Antibody mutations against a helix-turn-helix domain protein

The target is a helix-turn-helix domain protein, with this sequence: MLGGDRLKFLRIYHSLTQKHMAECLGCSTRWIKGIERCEVIPTEKMYHDWLDCCYGLLKPREEKKTSKKAKVKNNSVKQ

The starting antibody Fv, with its heavy chain (HC) and light chain (LC) each numbered sequentially: VH: QVQLQESGPGLVKPSETLSLTCTVSGGSLSSRDYPWTWIRQSPGKGLEWIGHIYYRGATKYNPSLKSRLTISIDTSKTQFSLKLSSVTAADTAIYYCVREDIGTGFDIWGQGTMVTVSS VL: DIQMTQSPSSLSASVGDRVTITCQASQDISNAVNWYQQKPGKAPKLLIYDASKLHTGVPSRFSGSGSGTDFTFTISSLQPEDIATYFCQHSYLGPPAFGGGTKVEIK

In silico complex, binder last:
Amino acid sequence: MLGGDRLKFLRIYHSLTQKHMAECLGCSTRWIKGIERCEVIPTEKMYHDWLDCCYGLLKPREEKKTSKKAKVKNNSVKQ
Amino acid sequence: QVQLQESGPGLVKPSETLSLTCTVSGGSLSSRDYPWTWIRQSPGKGLEWIGHIYYRGATKYNPSLKSRLTISIDTSKTQFSLKLSSVTAADTAIYYCVREDIGTGFDIWGQGTMVTVSS
Amino acid sequence: DIQMTQSPSSLSASVGDRVTITCQASQDISNAVNWYQQKPGKAPKLLIYDASKLHTGVPSRFSGSGSGTDFTFTISSLQPEDIATYFCQHSYLGPPAFGGGTKVEIK
């Protein structure tokens, strides 16, 4: 398993933002930052998803169109 | 012990397609850790990264070559390949197939094969 | 695209000399620099990764340093078997790119 500094370089190498990575993994950008600073150790699943996201084999999750109904969008608190 | 070997025609006519195969022995292509890479070397341009393929089929290409370039993989034959269309004299080079270790760099290289583009 | 400008293009030194080669990136690439040795007629061989880490089996006379845009590769005491061309390379952003190479010869 690569260390967090190397995972950061892999994300940059593939031209991905921390936000894009967070959306691929289904977590917050705070978690991504924590992993890259070596403050948090990713689970094996998160690590594999990180690599698959970098390779373009895992995309940001598309929410159901109906689940993003105007009500949900209007209720958006911060991220 | 993992070894890489390039094969294909050493002479290609201008405007035709350059086609090379890399055969990998002593290991499997199927790893998250090892994108499979093509790099070429010429007197005019030195070492130039062409692109890579991940065993599940995802590719990354040098933008300067992307419009003419296809990299493919066949994990059952432990092979990956390069096709570069519409070649010119500028494509004359030694072509290397290379293992990329995402933790370090280009750590295993084939011996290289010379490809000359000439009429 | 990020360019790597390597200098000098060639040098000649005596056995036992300290040899220094530099590489400049066209933008900040943190420590995402590797160094390769290529002997005549052979493929390149990875020596240094992440600016300063020795690849497995590489003699300790080889070293690297730097961060940002300016990088240095050093052979602390040149040996006859070190006759080669040396290349820097980045894999930070966009296509990976190599420096133009430095040919090292013995006087």
């Amino acid at each position: 398993m690569l260390g967090g500094d190397r995972l950061k370089f892999l994300r940059i190498y593939h031209s991905l933002t921390q936000k894009h990575m967070a959306e691929c993994l289904g977590c917050s950008t705070r978690w991504i930052k924590g992993i890259e600073r070596c403050e948090v150790i990713p689970t094996e699943k998160m690590y594999h998803d990180w690599l698959d996201c970098c390779y373009g084999l895992l995309k940001p999750r598309e929410e159901k169109k109906t689940s993003k109904k105007a009500k949900v969008k209007n209720n958006s608190v911060k991220q | 012990q993992v070894q890489l070997q390039e094969s294909g025609p050493g002479l290609v006519k201008p405007s035709e397609t350059l086609s090379l195969t890399c055969t990998v022995s002593g290991g499997s292509l199927s790893s998250r850790d090892y994108p499979w890479t093509w790099i070429r070397q010429s007197p005019g341009k030195g070492l130039e990264w062409i692109g890579h393929i991940y065993y599940r089929g995802a590719t990354k290409y040098n933008p300067s070559l992307k419009s003419r370039l296809t990299i493919s993989i066949d994990t059952s034959k432990t092979q990956f390949s390069l096709k570069l269309s519409s070649v010119t004299a500028a494509d004359t080079a030694i072509y290397y197939c290379v293992r990329e270790d995402i933790g370090t760099g280009f750590d295993i290289w084939g011996q290289g094969t010379m490809v000359t583009v000439s009429s | 695209d990020i360019q790597m400008t390597q200098s000098p293009s060639s040098l000649s030194a005596s056995v036992g000399d300290r040899v220094t080669i530099t590489c400049q990136a066209s933008q900040d690439i943190s420590n995402a620099v590797n160094w390769y040795q290529q002997k005549p007629g052979k493929a390149p061989k990875l020596l240094i990764y992440d600016a300063s880490k020795l690849h497995t089996g590489v003699p300790s006379r080889f070293s690297g340093s730097g961060s940002g845009t300016d990088f240095t590769f050093t052979i602390s005491s040149l040996q006859p078997e070190d006759i080669a061309t040396y290349f820097c390379q980045h894999s930070y952003l966009g296509p990976p790119a190599f420096g133009g190479g430095t040919k090292v010869e013995i006087k």

All structures and binding effects described here were computed, and none was measured.

The first variant changed HC Gly103 to Phe in CDR-H3, where the glycine made a backbone hydrogen bond with target Arg6. Predicted affinity rose, and this became the running best. Phe kept the bond and packed against target Met1 and Leu2, probably covering hydrophobic surface that glycine could not reach. Nearby, HC Glu100 gained a hydrogen bond to target Tyr13, while HC Thr104 lost its bond with Arg6.

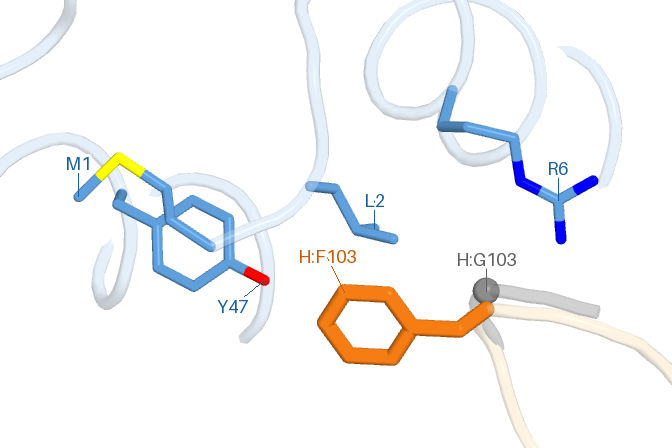
HC Gly103 to Phe, with the old residue in gray, the new one in orange and target Met1, Leu2, Arg6 and Tyr47 in blue. Each close-up shows one of several predicted models, with close polar atoms joined by dashes; the text goes by what most predictions agree on, which may be fewer bonds.

Next came LC Gly94 to Met in CDR-L3, at a position that only grazed target Tyr13. The variant ranked far higher and took over as the running best. Met packed against target Tyr13 and His14 and formed a backbone-to-backbone hydrogen bond with Tyr13, while HC Lys60 picked up a bond to His14. The long, flexible side chain likely filled unused space, and replacing glycine may also have steadied the loop.

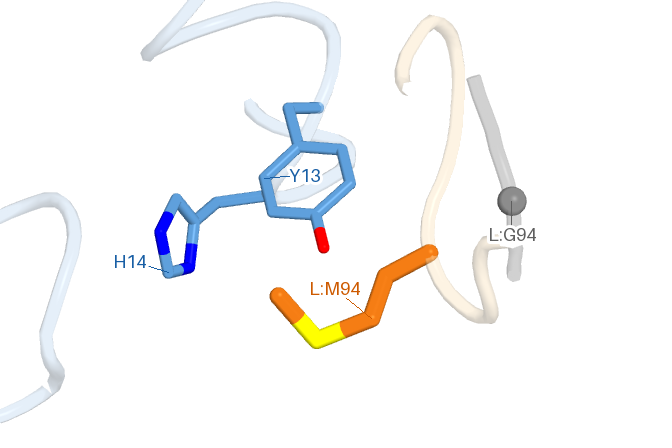
LC Gly94 to Met, beside target Tyr13 and His14.

In the same loop, LC Tyr92, which lay against target Phe9 and Ile12, was changed to Leu. Predicted affinity held level, so Tyr stayed. Leu preserved both contacts and showed a backbone hydrogen bond with target Tyr13. This nonpolar patch apparently had no special need for an aromatic partner.

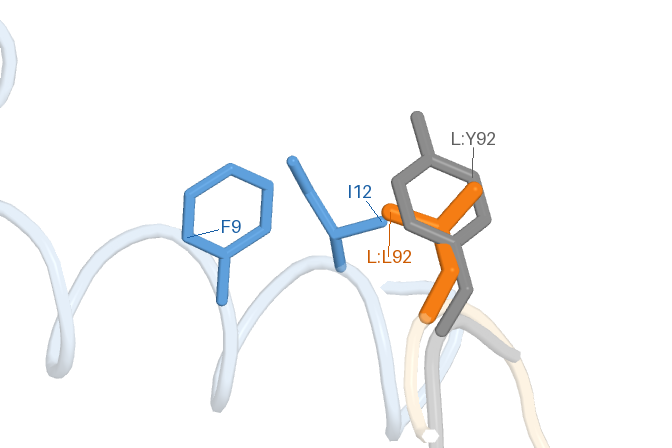
LC Tyr92 to Leu, with target Phe9 and Ile12.

HC Phe103 to Glu replaced the ring that covered target Met1 and Leu2. The ranking was essentially unchanged, and Phe was retained. Glu lost Met1 but still packed against Leu2 and kept the backbone bond with target Arg6. Since such different residues fared alike, the earlier gain may have come from having a side chain that reached Leu2, aromatic or not.

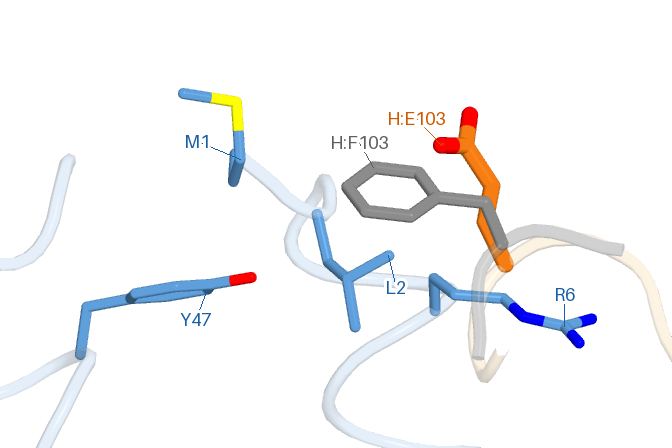
HC Phe103 to Glu, near target Met1, Leu2, Arg6 and Tyr47.

In CDR-L2, LC Asp50 formed a salt bridge with target Arg6 and was lengthened to Glu. This was predicted to leave binding about the same, and it was not adopted. Glu kept the bridge and added packing against Arg6, but it also came close to target Asp5. Repulsion between those negative charges may have offset the extra contact.

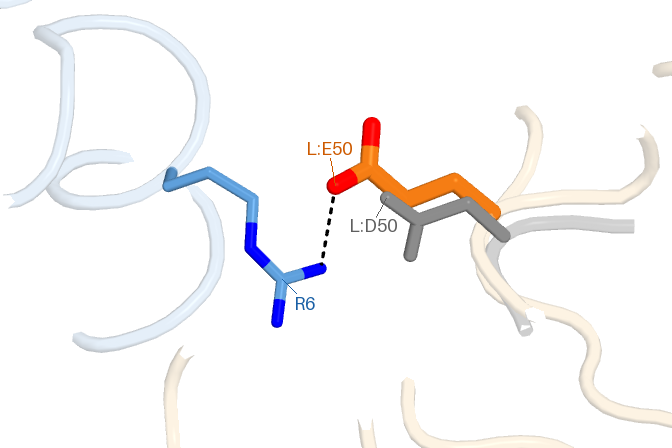
LC Asp50 to Glu, next to target Arg6.

HC Ala58, a CDR-H2 residue resting on target Leu57, became Ser. The variant ranked alongside the running best without displacing it. Ser maintained the packing and made a hydrogen bond to the backbone of target Tyr55, while HC Tyr54 lost one to target Asp52. A new hydrogen bond can bring little net gain, partly because both partners must give up water to form it.

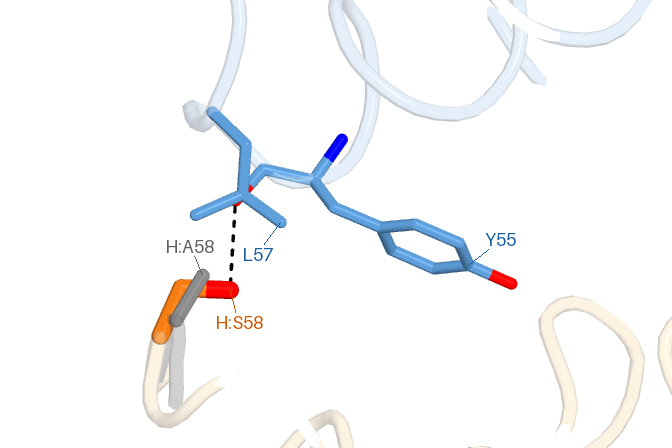
HC Ala58 to Ser, with target Tyr55 and Leu57.

LC Ser91 to Met enlarged a CDR-L3 residue that had only faint contact with target Tyr13. The mutation was expected neither to help nor to hurt, and Ser remained. Met did pack against Tyr13, but LC Met94 and Pro96 already did so, perhaps leaving little for another side chain to contribute.

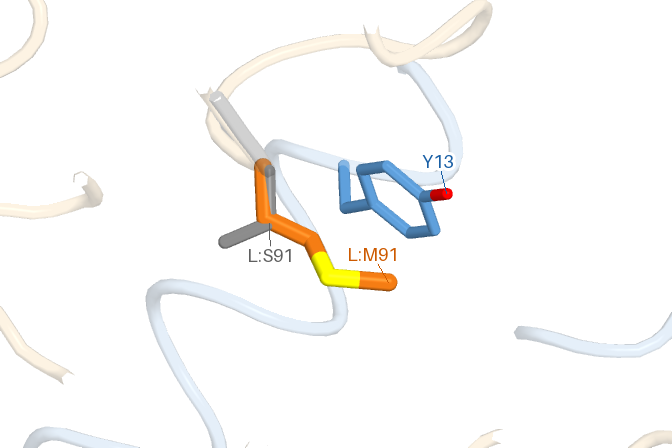
LC Ser91 to Met, beside target Tyr13.

In CDR-H1, HC Pro35 sat against target Tyr55 and was mutated to Gly. Predicted affinity hardly moved, and the running best kept Pro. Gly made no lasting contact with the target, but HC His52 now packed against target Tyr55, and HC Tyr55 bonded to target Asp52 as other polar contacts dropped away. The neighbors seem to have compensated for the missing ring.

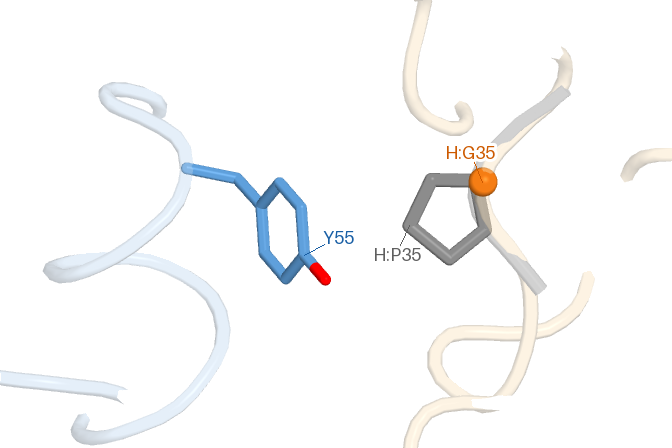
HC Pro35 to Gly, with target Tyr55.

Another variant changed HC Ala58, still resting on target Leu57, to Thr. This was predicted to improve binding and became the running best. Like Ser, Thr bonded to the backbone of target Tyr55, but it packed against target Gly56 as well as Leu57, which suggests that its extra methyl group made the difference. The surroundings also changed: HC Tyr55 gained a hydrogen bond to target Asp52, while HC Tyr54 and Arg56 lost their links to that residue.

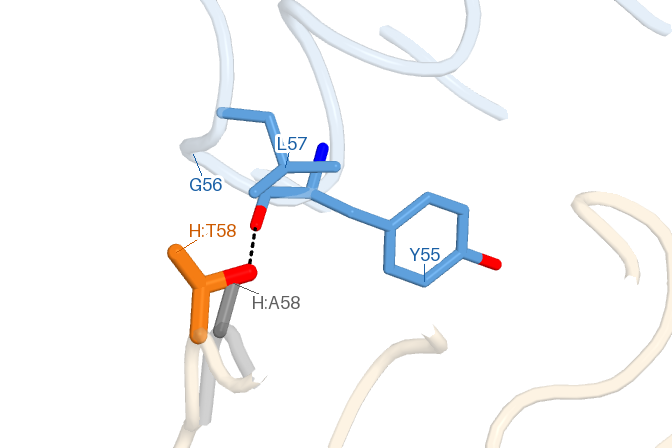
HC Ala58 to Thr, alongside target Tyr55, Gly56 and Leu57.

On that background, HC Pro35, the CDR-H1 contact with target Tyr55, was changed to Val. The ranking stayed about where it was, so the mutation was set aside. Val offered a similarly small nonpolar surface to the same tyrosine. Together with the Gly result, this suggested a tolerant position.

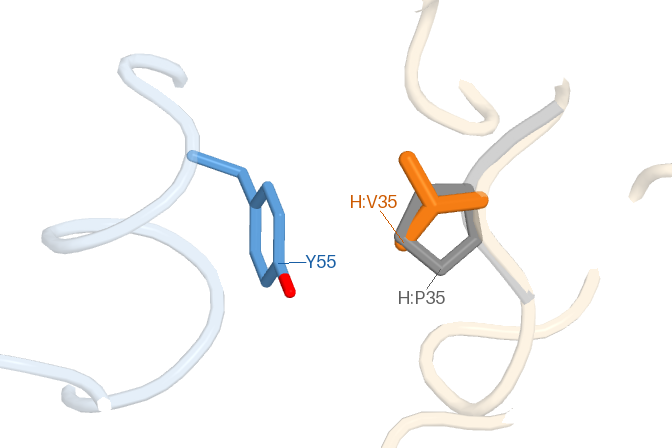
HC Pro35 to Val, next to target Tyr55.

HC Arg56 to Tyr altered a CDR-H2 residue that packed against target Leu57. Predicted affinity fell sharply, and Arg was kept. Tyr still touched Leu57, and it added both packing and a hydrogen bond to the backbone at target Tyr55, while LC Tyr92 lost its backbone bond with target Tyr13. These contacts do not explain so large a drop, though losing a positive charge near target Asp52 may have contributed.

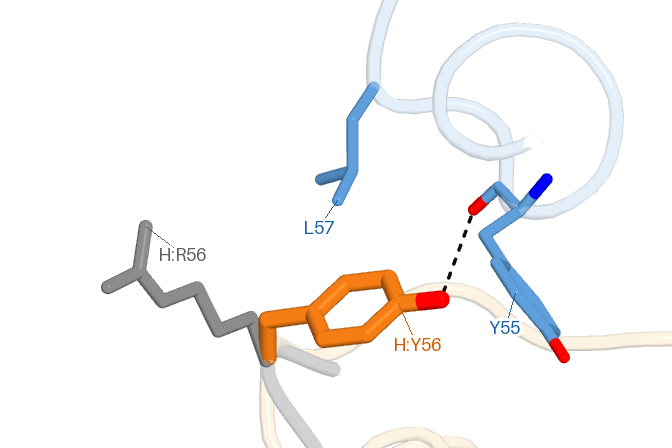
HC Arg56 to Tyr near target Tyr55 and Leu57, with the old binder laid onto the new pose.

LC Tyr92 to Gly removed the side chain from a residue that packed against target Phe9 and Ile12 and bonded to Tyr13 through its backbone. The variant ranked about level with the running best, which kept Tyr. Gly merely brushed Ile12 and Tyr13, and LC Leu93 lost Ile12, although LC Ser91 gained packing against Tyr13. With Leu and Gly both tolerated, this side chain apparently mattered less than its contacts implied.

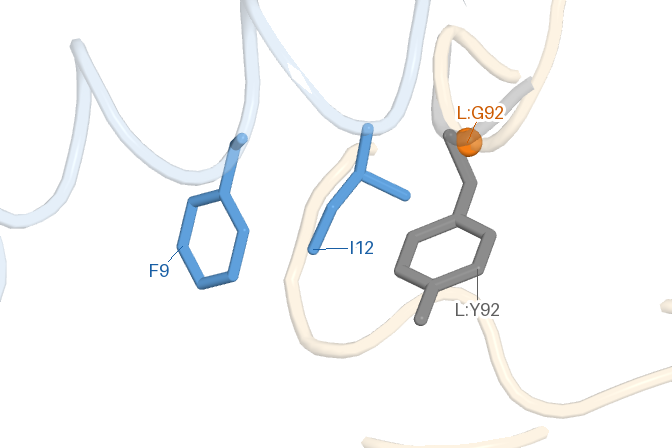
LC Tyr92 to Gly, with target Phe9 and Ile12.

In CDR-H2, HC Tyr55 made a hydrogen bond to target Asp52 and packed against target Leu57. It was changed to Leu. The mutation was predicted to impair binding severely and was dropped. Leu had no hydroxyl to offer Asp52 and scarcely reached Leu57, and HC Arg32 also lost its packing against Asp52. Tyrosine probably suited this site because it could serve a charged and a nonpolar neighbor at once.

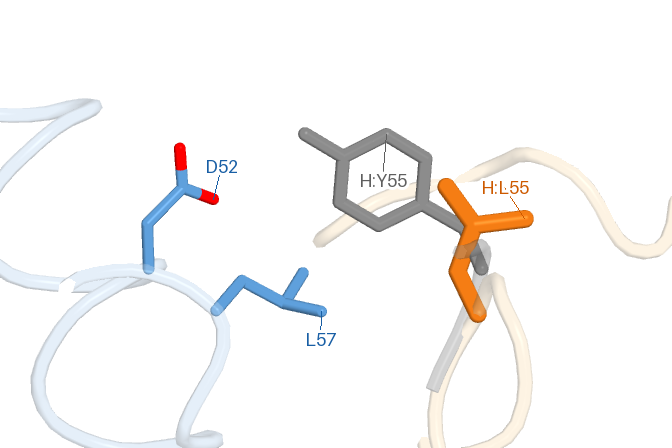
HC Tyr55 to Leu, near target Asp52 and Leu57.

LC Pro96, which packed against target Tyr13 from CDR-L3, was replaced with Leu. The variant ranked far lower, so Pro stayed. Leu still touched Tyr13, but the antibody shifted on the target. CDR-H3 gained contacts with target Phe9, Leu10 and Tyr13, while CDR-H1 lost packing against target His48, Asp52 and Tyr55. The compact, rigid proline may have held a loop shape that let both chains sit well.

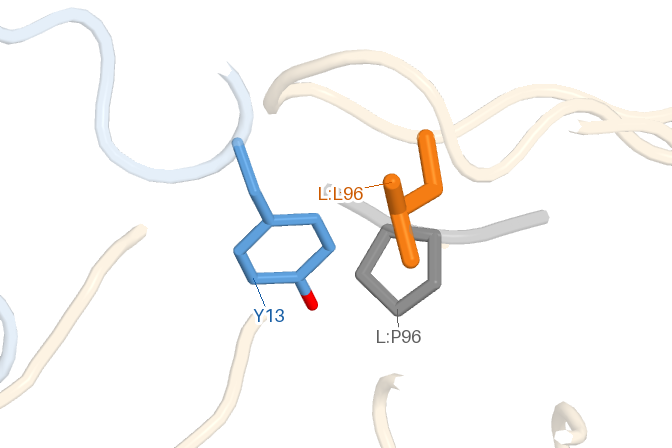
LC Pro96 to Leu, beside target Tyr13.

HC Tyr54 to Arg swapped out a CDR-H2 ring that lay against target Tyr55 and Leu57. Predicted affinity fell, and the running best stood. Arg formed a salt bridge with target Asp52 and packed against target Leu51 and Tyr55, but it gave up Leu57, and HC Arg32 lost packing against Leu51 and Asp52. The new arginine likely competed with Arg32, which already paired with that aspartate.

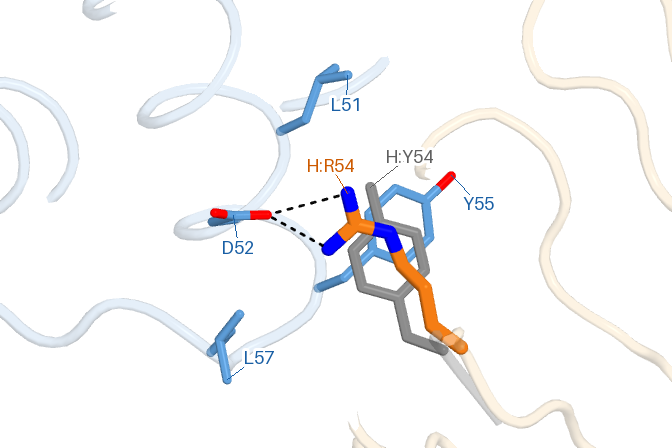
HC Tyr54 to Arg, among target Leu51, Asp52, Tyr55 and Leu57.

The best design overall carried HC Gly103 to Phe, LC Gly94 to Met and HC Ala58 to Thr. It ranked far higher than the starting antibody, and its interface was predicted with confidence.

Its sequence was: VH: QVQLQESGPGLVKPSETLSLTCTVSGGSLSSRDYPWTWIRQSPGKGLEWIGHIYYRGTTKYNPSLKSRLTISIDTSKTQFSLKLSSVTAADTAIYYCVREDIFTGFDIWGQGTMVTVSS VL: DIQMTQSPSSLSASVGDRVTITCQASQDISNAVNWYQQKPGKAPKLLIYDASKLHTGVPSRFSGSGSGTDFTFTISSLQPEDIATYFCQHSYLMPPAFGGGTKVEIK

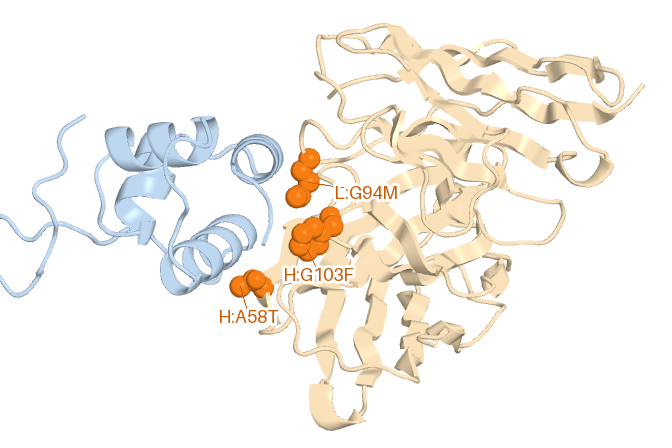
The final complex, with the target in pale blue, the antibody in pale orange and the side chains that differ from the start as orange spheres.

Against this target, the predictions favored placing side chains on lightly covered surface: Met at LC 94 against target Tyr13 and His14, Phe or Glu at HC 103 against target Leu2, and Thr at HC 58, combining a hydroxyl with packing on target Gly56 and Leu57. They also favored keeping HC Tyr54, Tyr55 and Arg56 around target Leu57, with the HC Tyr55 hydroxyl on target Asp52, and Pro at LC 96 against target Tyr13. Either acid at LC 50 suited target Arg6. HC Arg32 paired with target Asp52 in the best design, though it was never mutated. HC 35, LC 91 and LC 92 tolerated the substitutions tried.

The changes to avoid, by these predictions, were Arg at HC 54, Leu at HC 55, Tyr at HC 56 and Leu at LC 96. An added hydrogen bond or salt bridge was not enough by itself to raise predicted affinity, particularly when the mutation disturbed contacts already in place.